# Nanobody design review: transcriptional activator CopR

The target was the transcriptional activator protein CopR from Burkholderiales.

Target sequence: MHILLAEDDPALAESTARALRSQGWVVDHTPRGEPVPTSVKTDPYDLLILDIGLIGIDGFETLRRVREQGSTLPVLMLTARDAIEDRVHGLEMGADDYLVKRSRWPS

Starting nanobody, numbered sequentially along the chain: EVQLVESGGGLVQPGGSLRLSCAASGGIPIIVGMGWFRQAPGKEREFVAAIRTILDETAYADSVKGRFTISADNSKNTAYLQMNSLKPEDTAVYYCAKFFGYEPGDWGQGTLVTVSS

Computed backbone of the complex, before any changes:
């Protein structure tokens, strides 16, 4: 599986890529959203993992551009908070799943 | 859209072991967040365990810590609950759930675990 990871936090990007690569998957990383639509168009990715809080164009705008070019690539949004508005917005923009970065498992 | 199928329930004696499986289909091609809840007759559904493979995190209810282990195999898109040292109070219908953020969203059909001598 070939994954594009768009995440601007270097520590989180490294730990996330390491976890994914340990599964035998190829992970390409970018700290910015601007190159993502082009990368998705030129490379055969299986999954885009996309941080909402990217510097520059954010994850929502990045997703909009990816979908605007006709891509149906599966997209997992990452966020620092679990706001119902952000989840609904991401899914309406064409995200397939949504993951909050910090654990708050039910007890 | 996402479908969850549990298996592995059954009848077991106290002190025994069972392994539950939850196979996911549809949605994205990796396990993002999954877990188990359980519901005994006449009781509310309660959290048992959860895993997030991308963030490499697990969580357990206090009542099962040290006895139950949650894991995932992304090549099979399947999560597992290994249940050891089972007690009669573990008797319940166990439900797999797909987490969306911190909230369980999609649910499996449930699998019955009965711990009885």
């Amino acid at each position: 599986m070939h994954i594009l990871l768009a995440e601007d936090d270097p520590a989180l990007a490294e730990s996330t890529a390491r976890a994914l690569r340990s599964q035998g998957w190829v992970v390409d990383h970018t700290p910015r959203g601007e190159p993502v639509p082009t990368s998705v168009k030129t490379d055969p990715y299986d999954l885009l993992i996309l941080d909402i809080g990217l510097i520059g164009i954010d994850g929502f705008e990045t997703l909009r551009r990816v979908r605007e070019q006709g891509s149906t690539l599966p997209v997992l949004m990452l966020t620092a908070r679990d706001a119902i508005e952000d989840r609904v917005h991401g899914l309406e923009m064409g995200a397939d799943d949504y993951l909050v970065k910090r654990s708050r498992w039910p007890s | 859209e996402v479908q969850l199928v549990e298996s592995g329930g059954g009848l077991v004696q106290p002190g025994g072991s069972l392994r539950l499986s939850c196979a996911a289909s549809g949605g994205i091609p990796i396990i993002v967040g999954m877990g188990w809840f359980r519901q005994a007759p006449g009781k509310e559904r309660e959290f048992v365990a959860a895993i997030r493979t991308i963030l490499d995190e697990t969580a357990y209810a206090d009542s099962v810590k040290g006895r139950f282990t949650i894991s995932a195999d992304n090549s099979k898109n399947t999560a597992y609950l290994q249940m050891n040292s089972l007690k009669p109070e573990d008797t319940a219908v166990y439900y797999c759930a797909k987490f969306f953020g911190y909230e369980p969203g999609d649910w499996g059909q449930g699998t019955l675990v009965t711990v009885s001598s």

All structures, and all gains, losses and ties in binding, were computed rather than measured.

## CDR1, CDR2 and their neighbours

According to the structural model, T53N with E57L decreased binding relative to the starting design. Both CDR2 residues had been peripheral, T53 grazing target A19 and E57 grazing target S103 and W105. The variant could not be placed reliably, so contacts did not explain the loss, and it was dropped.

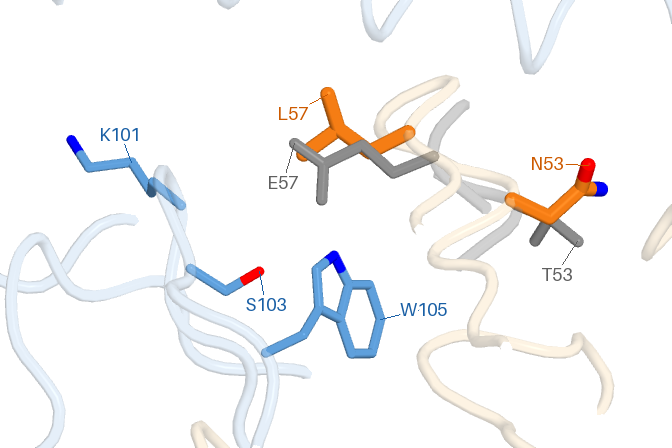
E57L and T53N with target K101, S103 and W105; old side chains are gray, new ones orange and target residues blue. The close-ups each come from a single predicted structure, whose polar contacts are dashed; the discussion ignores those that don't recur across predictions.

I30W with I51F was predicted to leave binding about unchanged and was not kept. In CDR1, I30 had rested against target M1, W25 and L47, whereas tryptophan found no stable partner. The loop may have compensated: binder I31 picked up target M1 and W25, while binder I28 traded target L76, D96 and D97 for W25. Binder position 51 only brushed target W105 in either form.

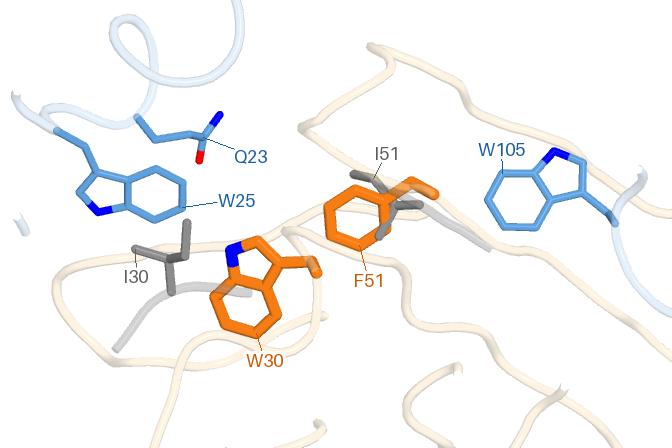
I30W and I51F with target Q23, W25 and W105, the old binder overlaid on the new pose.

For R52Y with I54F, the computed verdict was unfavorable, and the starting design stayed. Binder R52 had lain against target L99, S103 and W105 and hydrogen-bonded to the V100 backbone, while binder I54 also met L99. Two aromatic rings may have crowded this patch, but no dependable structure emerged to show it.

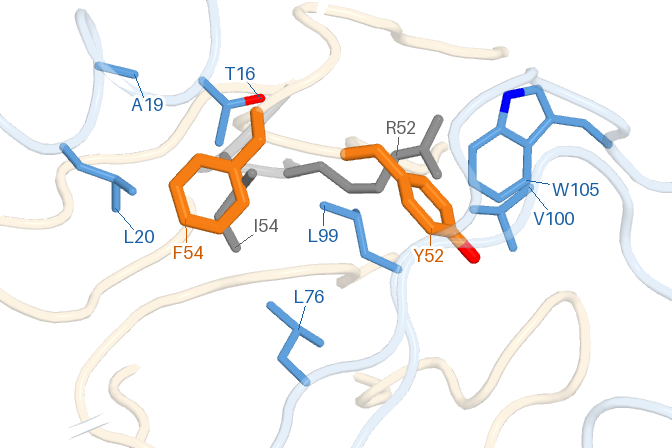
R52Y and I54F with target L20, L76, L99, V100 and W105.

## CDR3 and CDR2 along target D97 to P106

The variant carrying I28Y and G101Y was modelled as a weaker binder and set aside. Binder I28 had contacted target L47, L76, D96 and D97, and G101 in CDR3 had skimmed target D82, Y98 and V100. Either site might have lacked room for tyrosine; the pose was too uncertain to say.

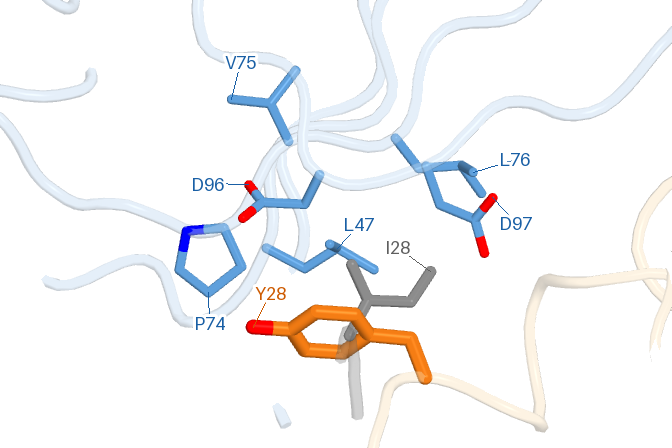
I28Y with target L47, P74, L76, D96 and D97.

K98R with Y102H, the prediction suggested, might well bind about as tightly as the starting design, which was retained. Arginine preserved the salt bridge to target D97. Binder Y102 had leaned on target D82, V100, S103 and R104; histidine kept D82 and R104 and added hydrogen bonds to D82. Binder R52 and F100 gained bonds to the target backbone, but binder F99 lost target W105, perhaps offsetting them.

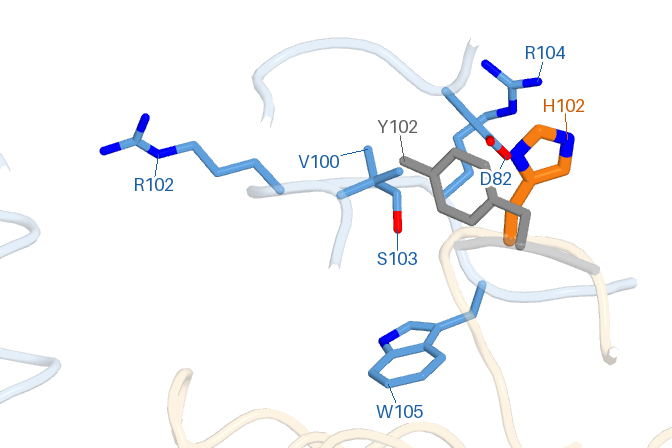
Y102H with target D82, V100, S103 and R104.

With R52Y and Y102N, predicted binding held roughly steady, and neither change was adopted. Binder Y52 still met target L99 and W105 but lost arginine's bond to the V100 backbone. Binder N102 hydrogen-bonded to target D82 and R104, and binder G101 paired its backbone with target Y98. R52Y was thus tolerable here, suggesting that its earlier loss involved I54F or the combination.

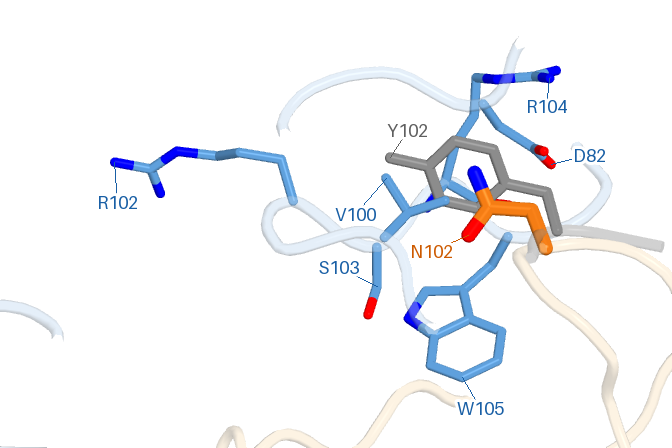
Y102N with target D82, V100 and R104.

In the model, T53M with G101L decreased binding, and the pair was discarded. The original residues had made only glancing contacts, T53 with target A19 and G101 with target D82, Y98 and V100. No reliable pose resulted, though a second loss on replacing G101 hinted that a side chain fitted poorly there.

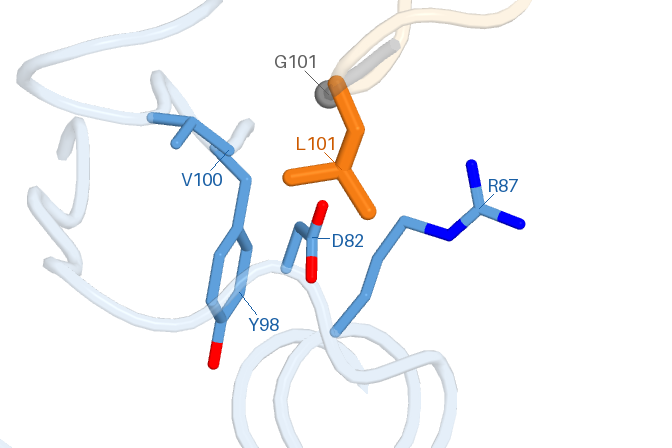
G101L with target D82, R87, Y98 and V100.

L55D with G101L was predicted to weaken binding greatly and was also discarded, its pose unresolved. Binder L55 had sat against target L99 and K101. Because the preceding variant shared G101L, the steeper fall plausibly reflected the cost of putting a charged aspartate on a largely nonpolar surface.

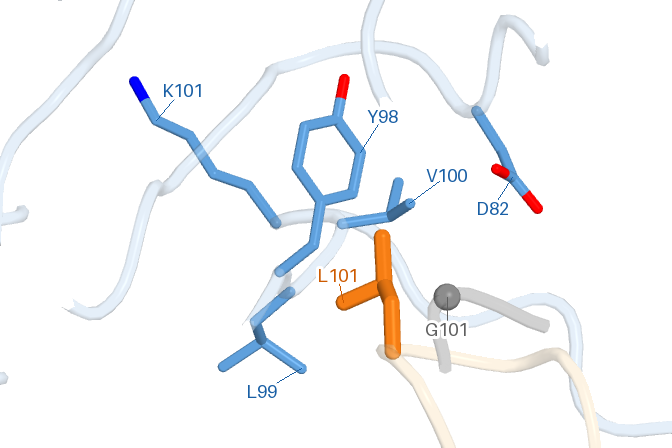
G101L with target D82, Y98, L99 and V100, the variant overlaid on the earlier design's pose.

For I51W with E57Y, the predicted verdict was strongly unfavorable, leaving the starting design in place. Both original residues had only grazed target W105, and E57 also S103. Those light contacts did not explain so large a loss, and the variant had no trustworthy pose.

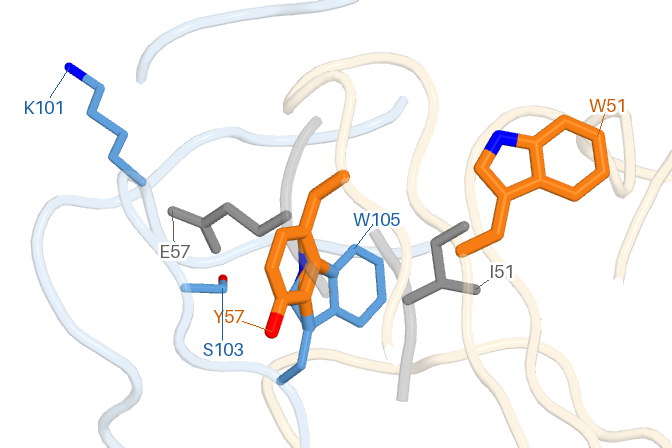
I51W and E57Y with target K101, S103 and W105.

The F99Y and Y102D variant was modelled as a stronger binder and became the best design so far. Binder F99 had pressed against target W105 and P106, whereas tyrosine only skimmed D97 and P106. Binder D102 kept contact with target D82 and V100 and bonded to D82 through its backbone, despite the neighbouring negative charges. Binder G101 gained a backbone bond with target Y98, and binder I28 reached target P74. A smaller residue at 102 may have let the loop settle, although N102 had produced similar bonds without a gain.

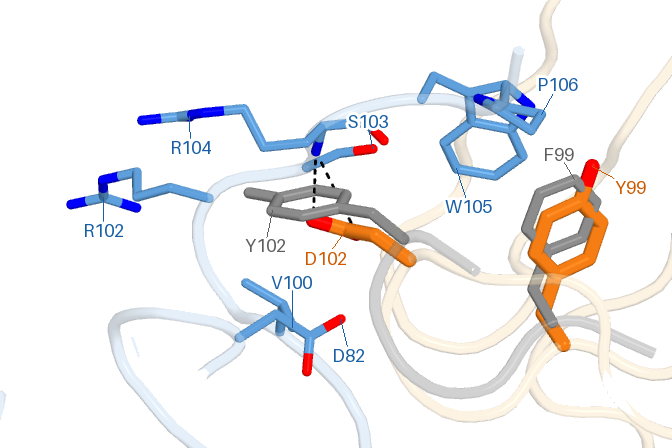
F99Y and Y102D with target D82, V100, W105 and P106.

Adding I51L and G101W gave a variant that, by prediction, might well bind less tightly than the best design so far, and it was dropped. Binder position 51 still only brushed target W105. Tryptophan lay against target Y98 in place of glycine's backbone bond, and binder D102 lost its bond to target D82. Binder V32 and F100 also lost target L99 and D97 respectively, consistent with bulk at 101 displacing the loop.

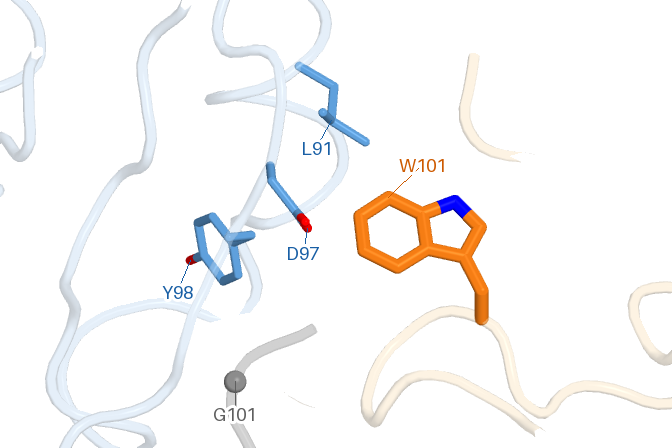
G101W with target L91, D97 and Y98, the old binder overlaid on the new pose.

## CDR2 between the target's helices and W105

With R52Q and E57Q, predicted binding improved, and both changes were carried forward. Binder Q52 kept target L99 and W105 while giving up the bond to the V100 backbone. Where E57 had hardly engaged, Q57 bonded to the backbone of target K101 and rested on W105. Binder V32, I54 and L55 gained target D97, L76 and T16 respectively. Glutamine can donate hydrogen bonds that glutamate cannot, which may have helped, but neither change was tested alone.

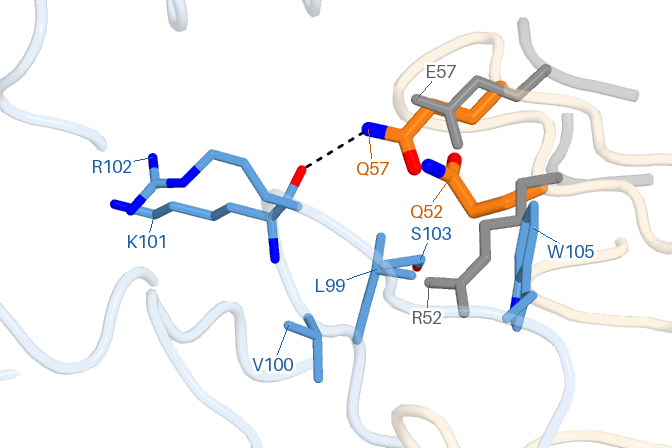
R52Q and E57Q with target L99, V100, K101 and W105.

According to the model, T53W with L55F increased binding, giving a new best design so far. Binder T53 had barely reached target A19 and Q23, whereas tryptophan lay against L20, Q23 and W25. Binder F55 retained leucine's contacts with target L99 and K101, left T16, and added L12, L78 and V100. Binder Q57 gained a bond to target S103. The rings probably covered more hydrophobic surface across helix and strands, outweighing contacts lost by binder V32 and I54.

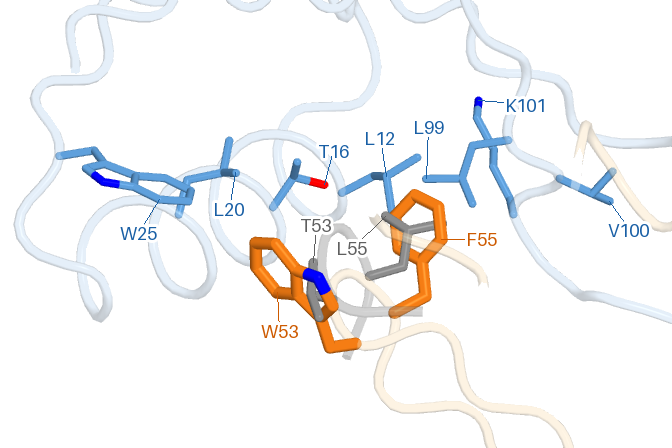
T53W and L55F with target L12, L20, W25, L99 and K101.

## Contacts around target D82, Y98 and W105

Y99S with D102H was predicted to weaken binding sharply and was not kept. By then binder Y99 rested on target W105, and binder D102 hydrogen-bonded to target D82, S103 and R104. The variant had no credible pose. Histidine had been tolerated earlier, casting suspicion on the lost ring at 99, though removing aspartate's bonds could also have mattered.

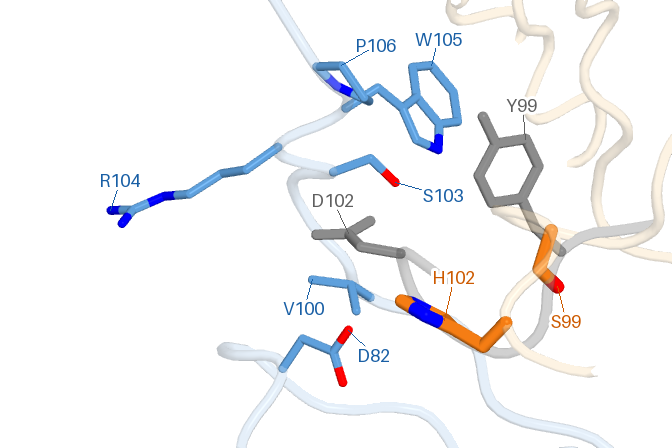
Y99S and D102H with target D82, S103, R104 and W105, the variant overlaid on the earlier design's pose.

For T58I with F100L, the computed verdict was neutral, and the best design so far stood. Binder position 58 remained at the edge of target W105. Leucine kept F100's contacts with target R87, D97 and Y98 but not L91, suggesting that a ring was not essential there.

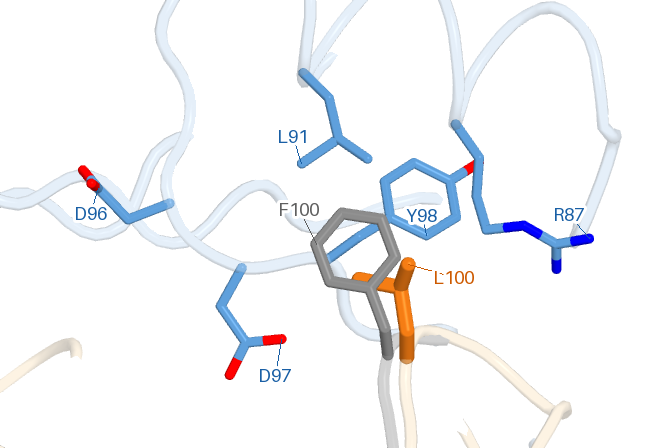
F100L with target R87, L91, D97 and Y98.

The F55Q and Y99I variant was modelled as a far weaker binder and rejected. Binder Q55 retained only target K101, abandoning L12, L78, L99 and V100, and binder Q57 lost a bond to target S103. Binder I99 still met target W105, so lost hydrophobic packing at 55 was the likelier cause, though it was not isolated.

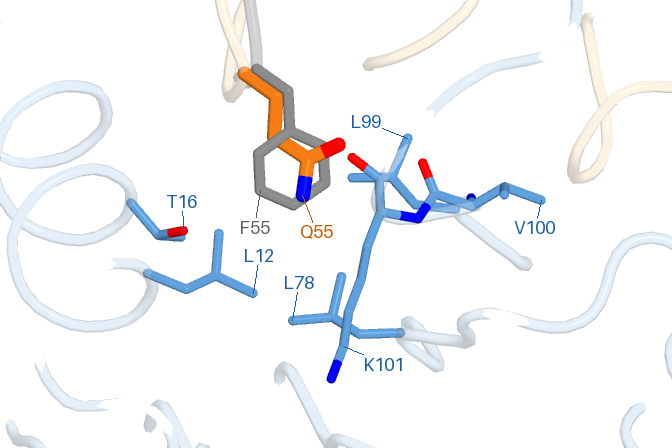
F55Q with target L12, L78, L99, V100 and K101.

## The whole interface

The best design overall combined R52Q, T53W, L55F, E57Q, F99Y and Y102D. It was predicted to bind far better than the start, with moderate confidence in its interface.

Final sequence: EVQLVESGGGLVQPGGSLRLSCAASGGIPIIVGMGWFRQAPGKEREFVAAIQWIFDQTAYADSVKGRFTISADNSKNTAYLQMNSLKPEDTAVYYCAKYFGDEPGDWGQGTLVTVSS

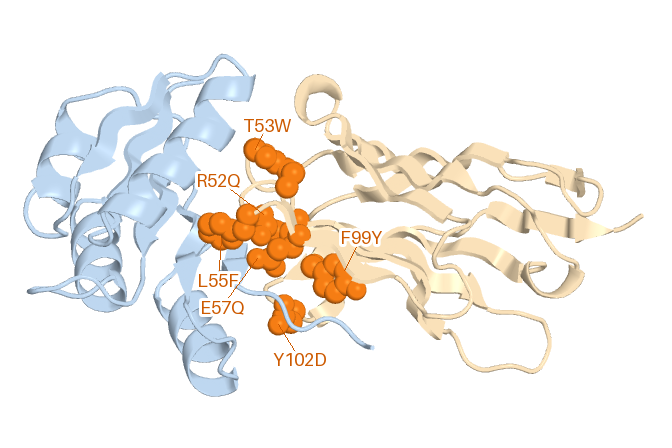
The final complex, with the target pale blue, the binder pale orange and side chains that differ from the start as orange spheres.

The predictions favored aromatic residues at binder 53 and 55, the former facing target L20, Q23 and W25 and the latter target L12, L78 and L99. They also favored glutamines at binder 52 and 57 beside target W105. In CDR3, the preferred arrangement had a positive residue at 98 for target D97, tyrosine at 99, a hydrophobic residue at 100, glycine at 101 against the backbone of target Y98, and aspartate at 102. Binder I28, P29 and I30 supplied nonpolar packing around target M1, L47 and P74.

The predictions disfavored variants with bulk at binder 101, polar or charged residues at 55, leucine or tyrosine at 57, or no ring at 99. Every change was made in a pair, so these single-position preferences remained inferences.